# A minibinder for a bacterial SUF NifU-family protein

The target is a bacterial NifU-family protein of the SUF system, which assembles iron-sulfur clusters.

Target sequence: MSLEDLYRSVILDHYRSARNKGTIENPDFHAIGDNPACGDQLEVFISFSKDGTVGDVKWNGEGCAICCASSSIMTESVKEKSKQQIFELCEKVKRLIKGEPLDPSEKDDLGELVVLEGVSKFPVRVKCATLPWVSIEIALQGKKEASTE

Starting binder, 66 residues: NFDNLENLTRDQVQRVYLELLGILLRGDPEEARRAAELFVRAAREQGFDRIARHAAESYREWLAQQ

A model of the two together, with the target as the first chain:
């Protein structure tokens, strides 16, 4: 399967579905993410179950198509993970989007998330794709604001 | 159809922009140039100036790597 084929099956689907778009009342963590280069603004909300894994996760905001697709992907990807697993995932995904090297085992761990590698061909769009991942990391650190700058 | 955006919503035009990015990832220079030219022109004509700028930007970034 080519990178273009995977792009069409995953990115376009997530843009159309906008999975987990919404808000959480009284979330465990919340942050506002900002991408000044494109004017994107994103909110992320997350709450954990008693066992320490994600119980609910939502995103909301206005942004370019890539930001919205990446937010849908991010919120699906963090379901049922612990806080530590989310930090590890975000680190790998951000390297992937920026075109930085990942070893084969890291790519295997990402599964269909490897589609985000295609964004590295469009440097200005890299910030659009990373915004939800930076935002969820900052939220989990207890901070309220994130930026791709 | 990258050359006809009449009566499309902003959301529908954004989906066409994502289709253009897929064309760029395929990497055929003639297809990429034609698709980008048609889409940027059509988007400007219909008043989607920000989307048109993003598309022109994406094409220039792609072209610089060829």
């Amino acid at each position: 399967m080519s990178l273009e084929d995977l792009y069409r099956s995953v990115i376009l689907d997530h843009y159309r579905s906008a999975r987990n778009k919404g808000t959480i009342e009284n979330p465990d963590f919340h942050a506002i993410g900002d991408n000044p280069a494109c004017g994107d603004q994103l909110e992320v909300f997350i709450s954990f179950s008693k066992d320490g894994t994600v119980g609910d996760v939502k995103w909301n905001g206005e942004g370019c198509a890539i930001c919205c697709a990446s937010s849908s992907i991010m919120t699906e990807s963090v379901k049922e993970k612990s806080k530590q697993q989310i930090f590890e995932l975000c680190e790998k995904v951000k390297r992937l989007i920026k075109g930085e090297p990942l070893d084969p085992s890291e790519k295997d761990d990402l599964g269909e998330l490897v589609v985000l590698e295609g964004v590295s061909k469009f440097p200005v769009r890299v910030k659009c794709a990373t915004l939800p991942w930076v935002s969820i990391e900052i939220a989990l650190q207890g901070k309220k604001e994130a930026s791709t700058e | 159809n990258f050359d006809n955006l009449e009566n499309l919503t902003r959301d529908q035009v954004q989906r066409v922009y994502l289709e253009l990015l897929g064309i760029l990832l395929r990497g055929d220079p003639e297809e990429a140039r034609r698709a980008a030219e048609l889409f940027v022109r059509a988007a400007r004509e219909q008043g989607f100036d920000r989307i048109a700028r993003h598309a022109a930007e994406s094409y220039r970034e792609w072209l610089a790597q060829q």

The site is mostly helical. On the target, Tyr7, Leu12, Tyr15, Ala65, Ile66 and the loop residue Phe122 offer nonpolar surface, bordered by the charged Glu4, Arg8, Arg16, Lys121 and Arg125. The binder meets it with helices 1 and 3. All structures and outcomes here come from computational prediction and evaluation of the interface, not from measurement.

## Helix 1 along the target's Tyr15

The first design, L18I/L21F, ranks lower than the start. The binder's Leu18 lies against the target's Leu12, Tyr15, Ala65 and Ile66, with a backbone hydrogen bond to Tyr7. Ile18 reaches Ile11 but loses Ile66 and that bond. Phe21 keeps the leucine's contacts with the target's Tyr7, Ile66 and Phe122 and adds Arg125, while the binder's Arg26 loses its salt bridge to Glu4. Both new residues are hydrophobic, so shape may be the problem, though neither can be blamed alone.

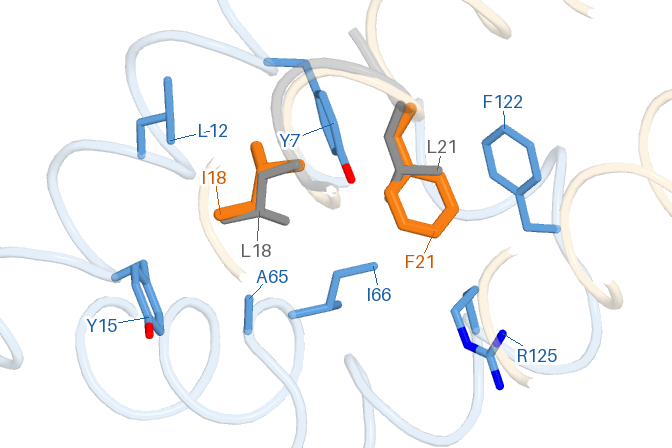
L18I/L21F near the target's Tyr7, Tyr15, Ile66 and Phe122, with old side chains in gray, new ones in orange and target residues in blue. The close-ups each come from a single predicted structure, whose polar contacts are dashed; only those that persist from model to model count as bonds in the text.

D11Y ranks far lower than the start. The binder's Asp11 hydrogen-bonds to the target's Tyr15; tyrosine touches that ring without the bond, and the binder's Arg15 loses contact with the target's Arg16. A bulky ring may fit poorly here, although these small contact changes hardly explain so large a drop.

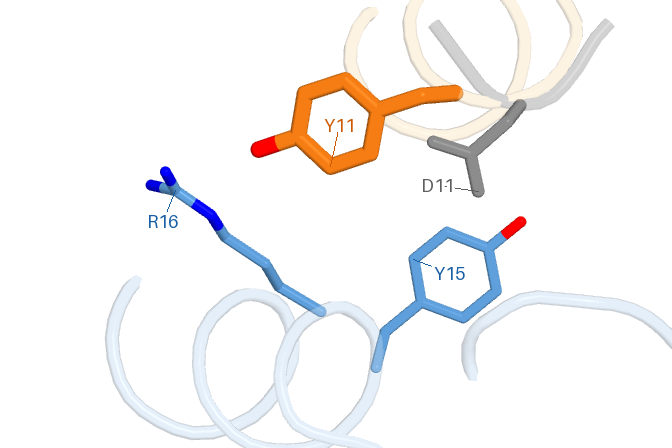
D11Y beside the target's Tyr15 and Arg16.

With R15E/R50Q, the design ranks higher and becomes the best design so far. The binder's Arg15 rests against the target's Tyr15 and Arg16, placing one positive side chain beside another. Glu15 keeps both contacts and forms a salt bridge with Arg16. Position 50 in helix 3 goes from no steady contact to grazing the target's Cys38. The new charge pairing is the likelier source of the gain, but the mutations are not separated.

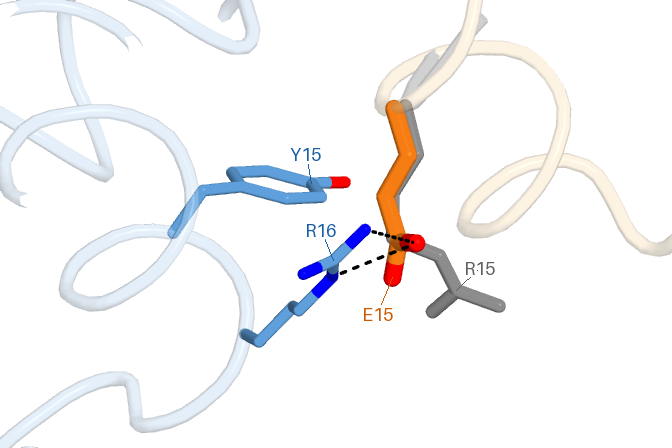
R15E beside the target's Tyr15 and Arg16.

E15K/Q65D ranks far lower than the best design so far. Lys15 stays against the target's Tyr15 but replaces the salt bridge with a like charge near Arg16. In helix 3, the shorter Asp65 only brushes the target's Lys121, losing the hydrogen bond that Gln65 makes to its backbone. Either loss could contribute.

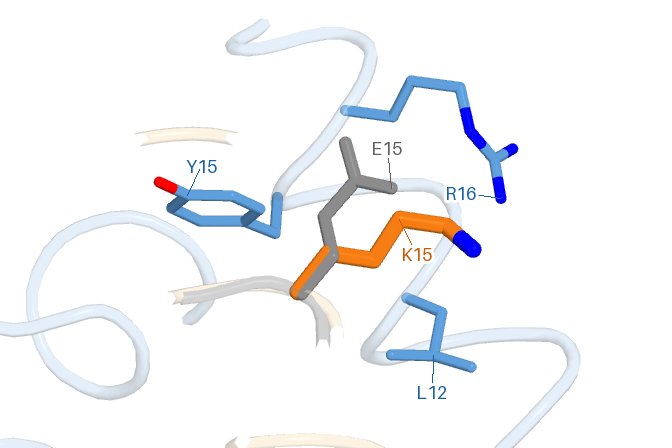
E15K with the target's Leu12, Tyr15 and Arg16.

## Helix 3 and the target's Phe122 to Arg125

On the same R15E/R50Q background, E61H ranks far lower. The binder's Glu61 lies along the target's Phe122, Pro123 and Val124 and hydrogen-bonds to the Val124 backbone. Histidine retains only Pro123. A carboxylate is a good acceptor for a backbone amide, and losing that anchor plausibly outweighs a new hydrogen bond from the binder's His54 to the target's Arg125.

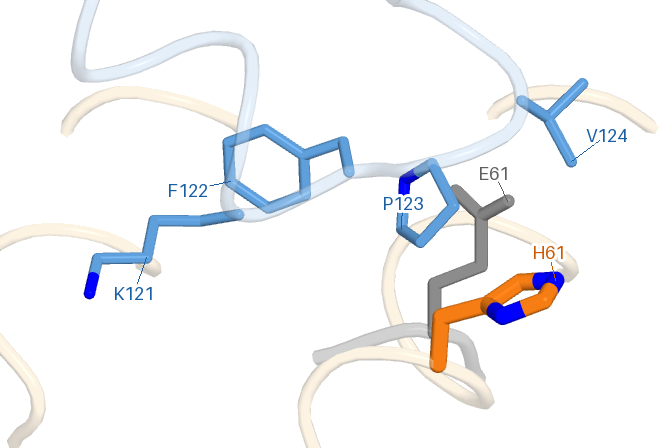
E61H beside the target's Lys121, Phe122, Pro123 and Val124.

S58D lifts the design higher in the ranking. The binder's Ser58 touches only the target's Phe122, whereas aspartate keeps that contact and forms a salt bridge with Arg125, already a partner of the binder's Glu57. The neighbors adjust: the binder's Trp62 now meets Phe122, and Glu61 gives up Phe122 and Val124, including its hydrogen bond. Extra negative charge at the arginine seems to more than repay that loss. R15E/R50Q/S58D is now the best design so far and the basis for the designs that follow.

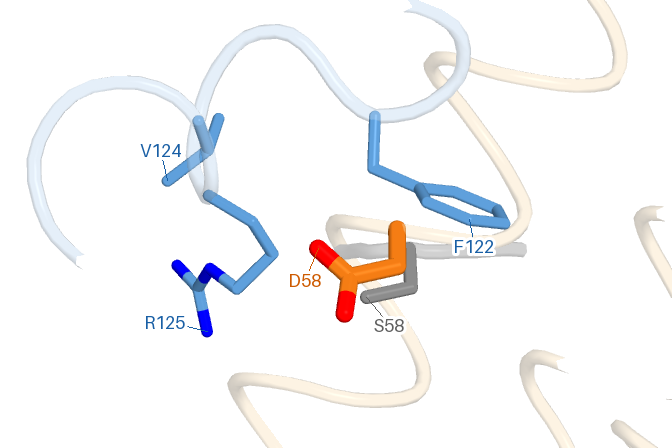
S58D with the target's Phe122, Val124 and Arg125.

## The middle of helix 1 and its flanks

L21Q/L24M ranks lower than the best design so far. The binder's Leu21 now sits against the target's Ile66 and Phe122. Glutamine keeps both and adds a hydrogen bond to Tyr7, while Met24 touches Phe122 just as Leu24 does. A polar amide between nonpolar side chains is the more obvious suspect, but this pair cannot establish that.

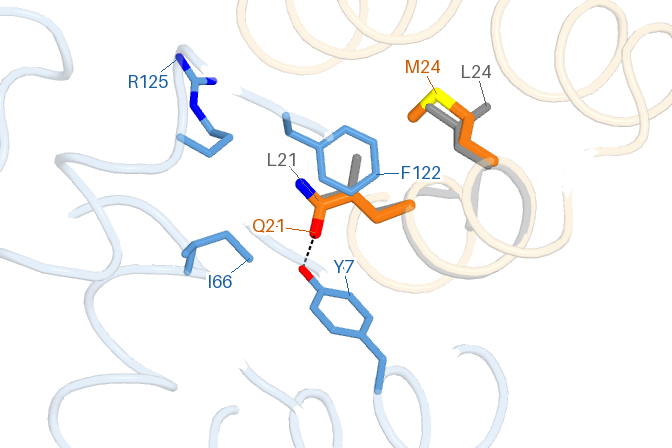
L21Q/L24M near the target's Tyr7, Ile66, Phe122 and Arg125.

D11Q/R60E leaves the ranking about where it was. Gln11 trades the aspartate's hydrogen bond to the target's Tyr15 for simple contact, and binder position 60 has no steady target partner with either charge. That hydrogen bond appears dispensable here, which suggests that the earlier tyrosine suffered from something else, perhaps its bulk.

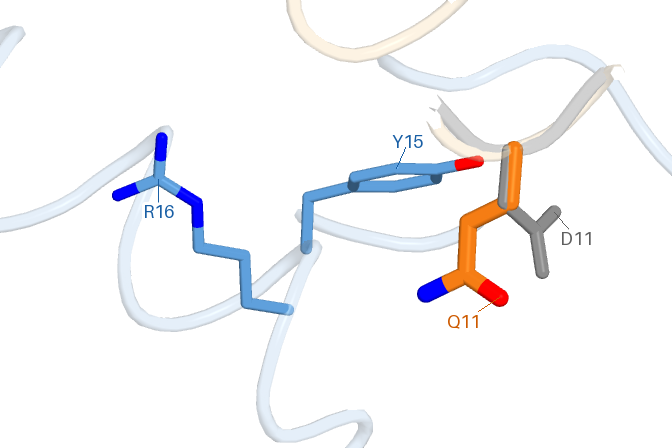
D11Q near the target's Tyr15 and Arg16.

L21Q alone ranks lower, so the glutamine needs no help from Met24 to set the design back. It again hydrogen-bonds to the target's Tyr7, while the binder's Trp62 loses contact with Phe122. Burying an amide means stripping water from it, and beside the target's Ile66 and Phe122 the new bond probably fails to cover that cost.

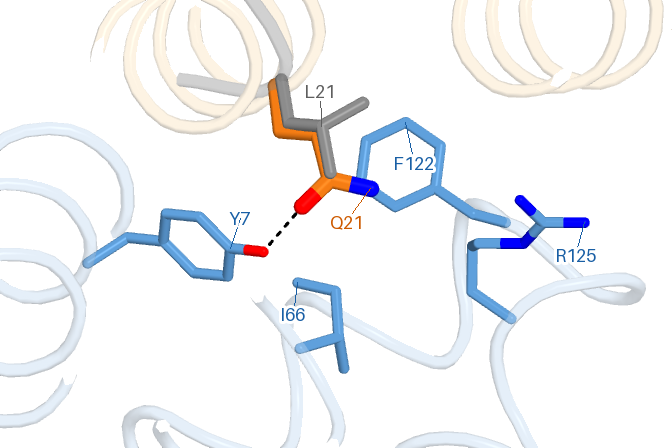
L21Q among the target's Tyr7, Ile66, Phe122 and Arg125.

R26K ranks about level with the best design so far. Lysine still touches the target's Glu4 but lacks the arginine's salt bridge. With the positive charge retained, the exact pairing at this edge of the site seems to matter little.

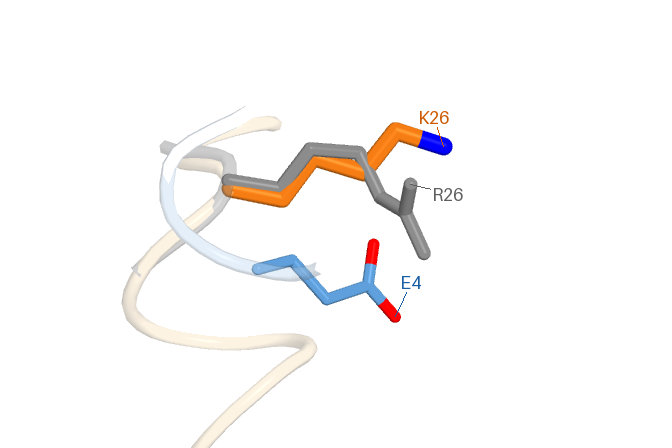
R26K beside the target's Glu4.

For L25N, the ranking is lower. The binder's Leu25 spans the target's Tyr7, Gly118, Lys121 and Phe122. Asparagine loses Tyr7 and makes hydrogen bonds involving Gly118 and Lys121, and the binder's Tyr17 gains one to the target's Arg125. As at position 21, added polar bonds do not seem to replace a leucine's nonpolar fit against aromatic rings.

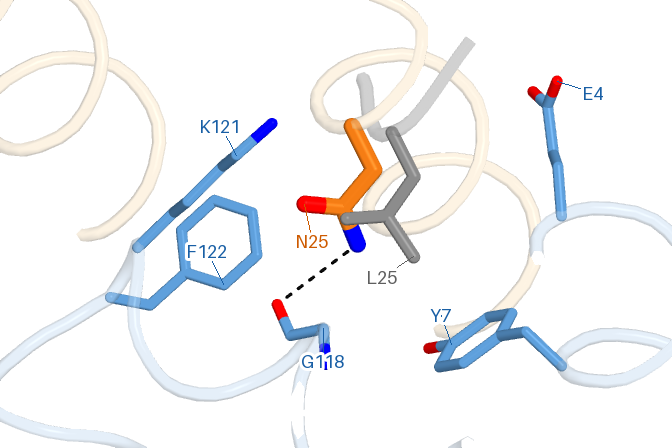
L25N among the target's Tyr7, Gly118, Lys121 and Phe122.

L21Q/G22V also ranks lower. Gln21 makes its usual bond to the target's Tyr7, and Val22 reaches Arg8 where glycine only skims Glu4 and Tyr7. The binder loses its Leu25 contact with Gly118, its Arg26 salt bridge to Glu4 and its Trp62 contact with Phe122. Valine does not rescue the glutamine, and its own effect is unclear.

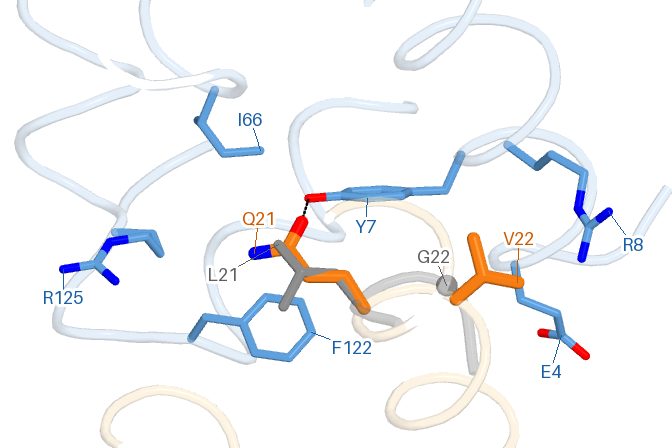
L21Q/G22V near the target's Glu4, Tyr7, Arg8, Ile66 and Phe122.

## Contacts across both helices

D11Q/E61H makes no appreciable difference to the ranking. Gln11 again touches the target's Tyr15 without a hydrogen bond, and His61 touches Pro123. Since S58D, that is also the only contact the binder's Glu61 makes, so histidine apparently has little left to disrupt.

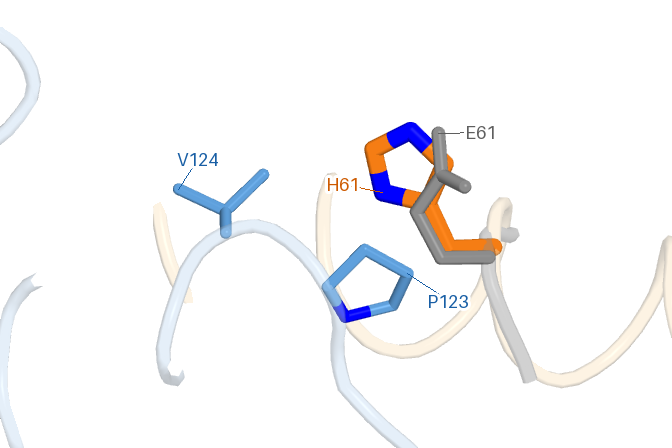
E61H beside the target's Pro123 and Val124.

By itself, D11Q ranks about the same as the best design so far. The hydrogen bond to the target's Tyr15 again gives way to plain contact. Glutamine is therefore tolerated without a second mutation to compensate for it.

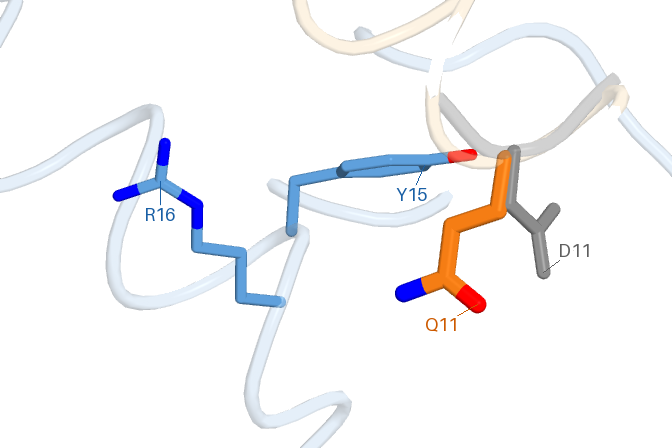
D11Q with the target's Tyr15 and Arg16.

The combination D11Q/L21Q ranks lower. Each glutamine behaves as before, Gln11 touching the target's Tyr15 and Gln21 bonding to Tyr7, and the binder's Trp62 again leaves Phe122. New contacts from the binder's Glu15 to Leu12 and Glu61 to Val124 do not make up the difference. The single mutations point to position 21 as the cause.

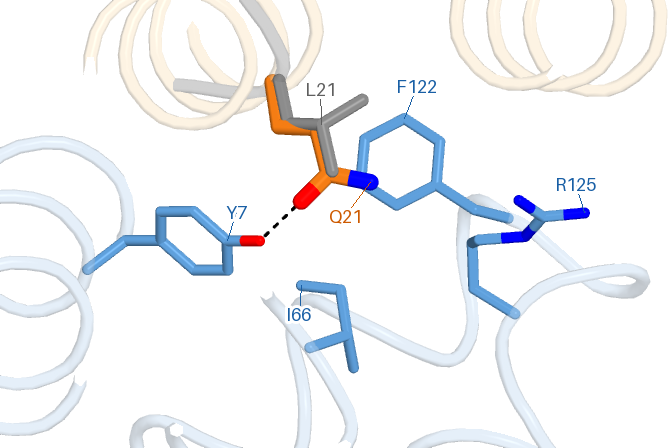
L21Q with the target's Tyr7, Ile66, Phe122 and Arg125.

With E19D, the ranking is essentially unchanged. The shorter aspartate loses the glutamate's contact with the target's Leu12 but keeps the salt bridge to Arg8, which now also lies near the binder's like-charged Arg26. Charge seems to count for more than length at position 19.

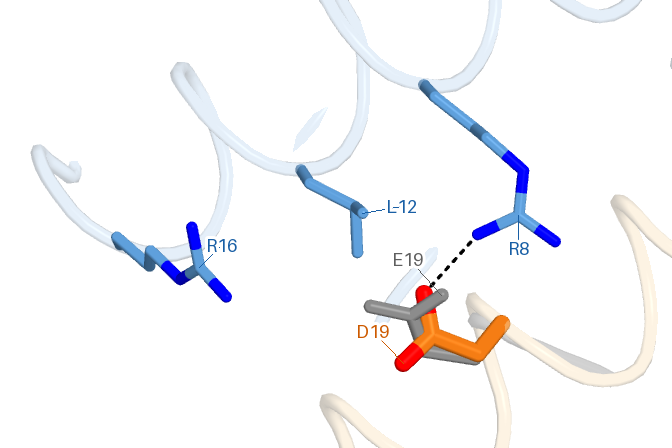
E19D near the target's Arg8, Leu12 and Arg16.

E15P/L25F falls far lower in the ranking. Pro15 touches the target's Tyr15 but loses Arg16 and its salt bridge; lacking a backbone amide hydrogen, proline may also distort helix 1. Phe25 keeps the target's Tyr7, Gly118 and Phe122 but loses Lys121. The binder's Arg10 and Tyr17 gain hydrogen bonds to the target's Gly63 backbone and Arg125, while Asp11 and Trp62 lose their partners. Proline is a plausible culprit, but phenylalanine may share the cost.

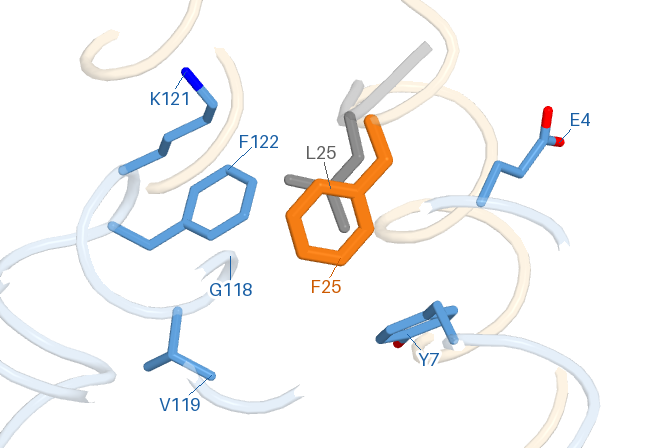
L25F among the target's Tyr7, Gly118, Lys121 and Phe122.

E61H alone ranks about even with the best design so far, with histidine and glutamate each touching only the target's Pro123. The same mutation ranks far lower before S58D, when the binder's Glu61 still bonds to the Val124 backbone. A mutation's cost evidently depends on what the original residue is doing in that particular design.

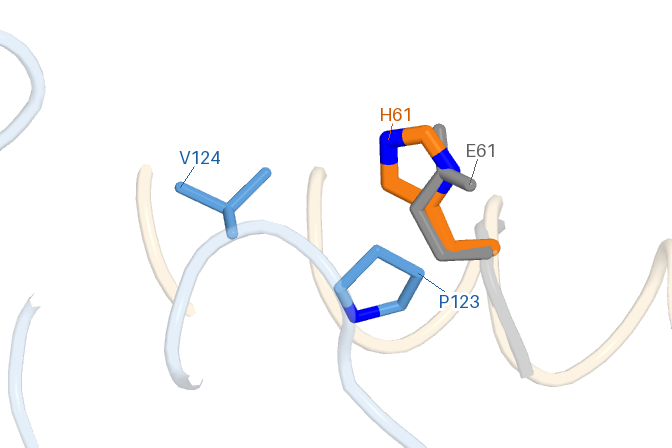
E61H near the target's Pro123 and Val124.

## The final interface

The best design overall carries R15E/R50Q/S58D. It ranks far higher than the start, and its interface is predicted with confidence.

Final sequence: NFDNLENLTRDQVQEVYLELLGILLRGDPEEARRAAELFVRAAREQGFDQIARHAAEDYREWLAQQ

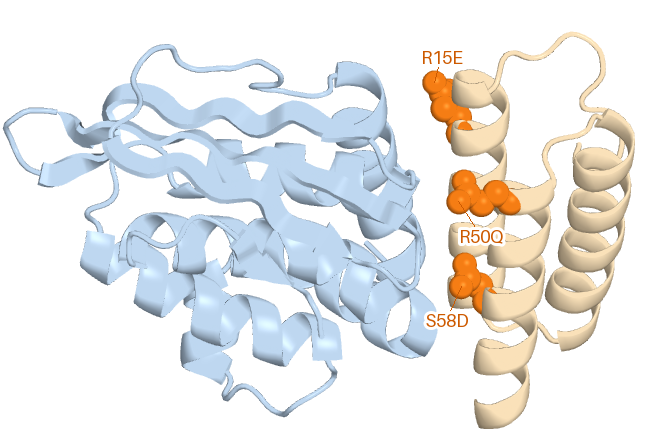
The whole final complex, with the target in pale blue, the binder in pale orange and side chains that differ from the start as orange spheres.

The predictions favor a nonpolar center on helix 1. The binder's Leu18, Leu21, Leu24 and Leu25 together cover the target's Tyr7, Ile11, Leu12, Tyr15, Ala65, Ile66 and Phe122, with Trp62 joining at Phe122 from helix 3. Amide side chains at 21 or 25 rank lower despite their new hydrogen bonds, and the paired changes that introduce isoleucine at 18 or phenylalanine at 21 or 25 offer no improvement on leucine.

Around that center, the predictions favor acidic residues facing the target's arginines: glutamate at binder position 15 for Arg16, glutamate or aspartate at 19 for Arg8, and aspartate at 58 alongside Glu57 for Arg125. The support is most direct for Asp58, since Glu15 arrives together with Gln50. Gln65, which bonds to the backbone of the target's Lys121, is worth keeping, though it is never tested alone.

The edges allow more freedom, accepting glutamine at binder position 11, lysine at 26 and, once Asp58 is present, histidine at 61. The predictions argue against tyrosine at 11, polar replacements for Leu21 or Leu25 and, on the evidence of paired mutations, a positive charge or proline at 15.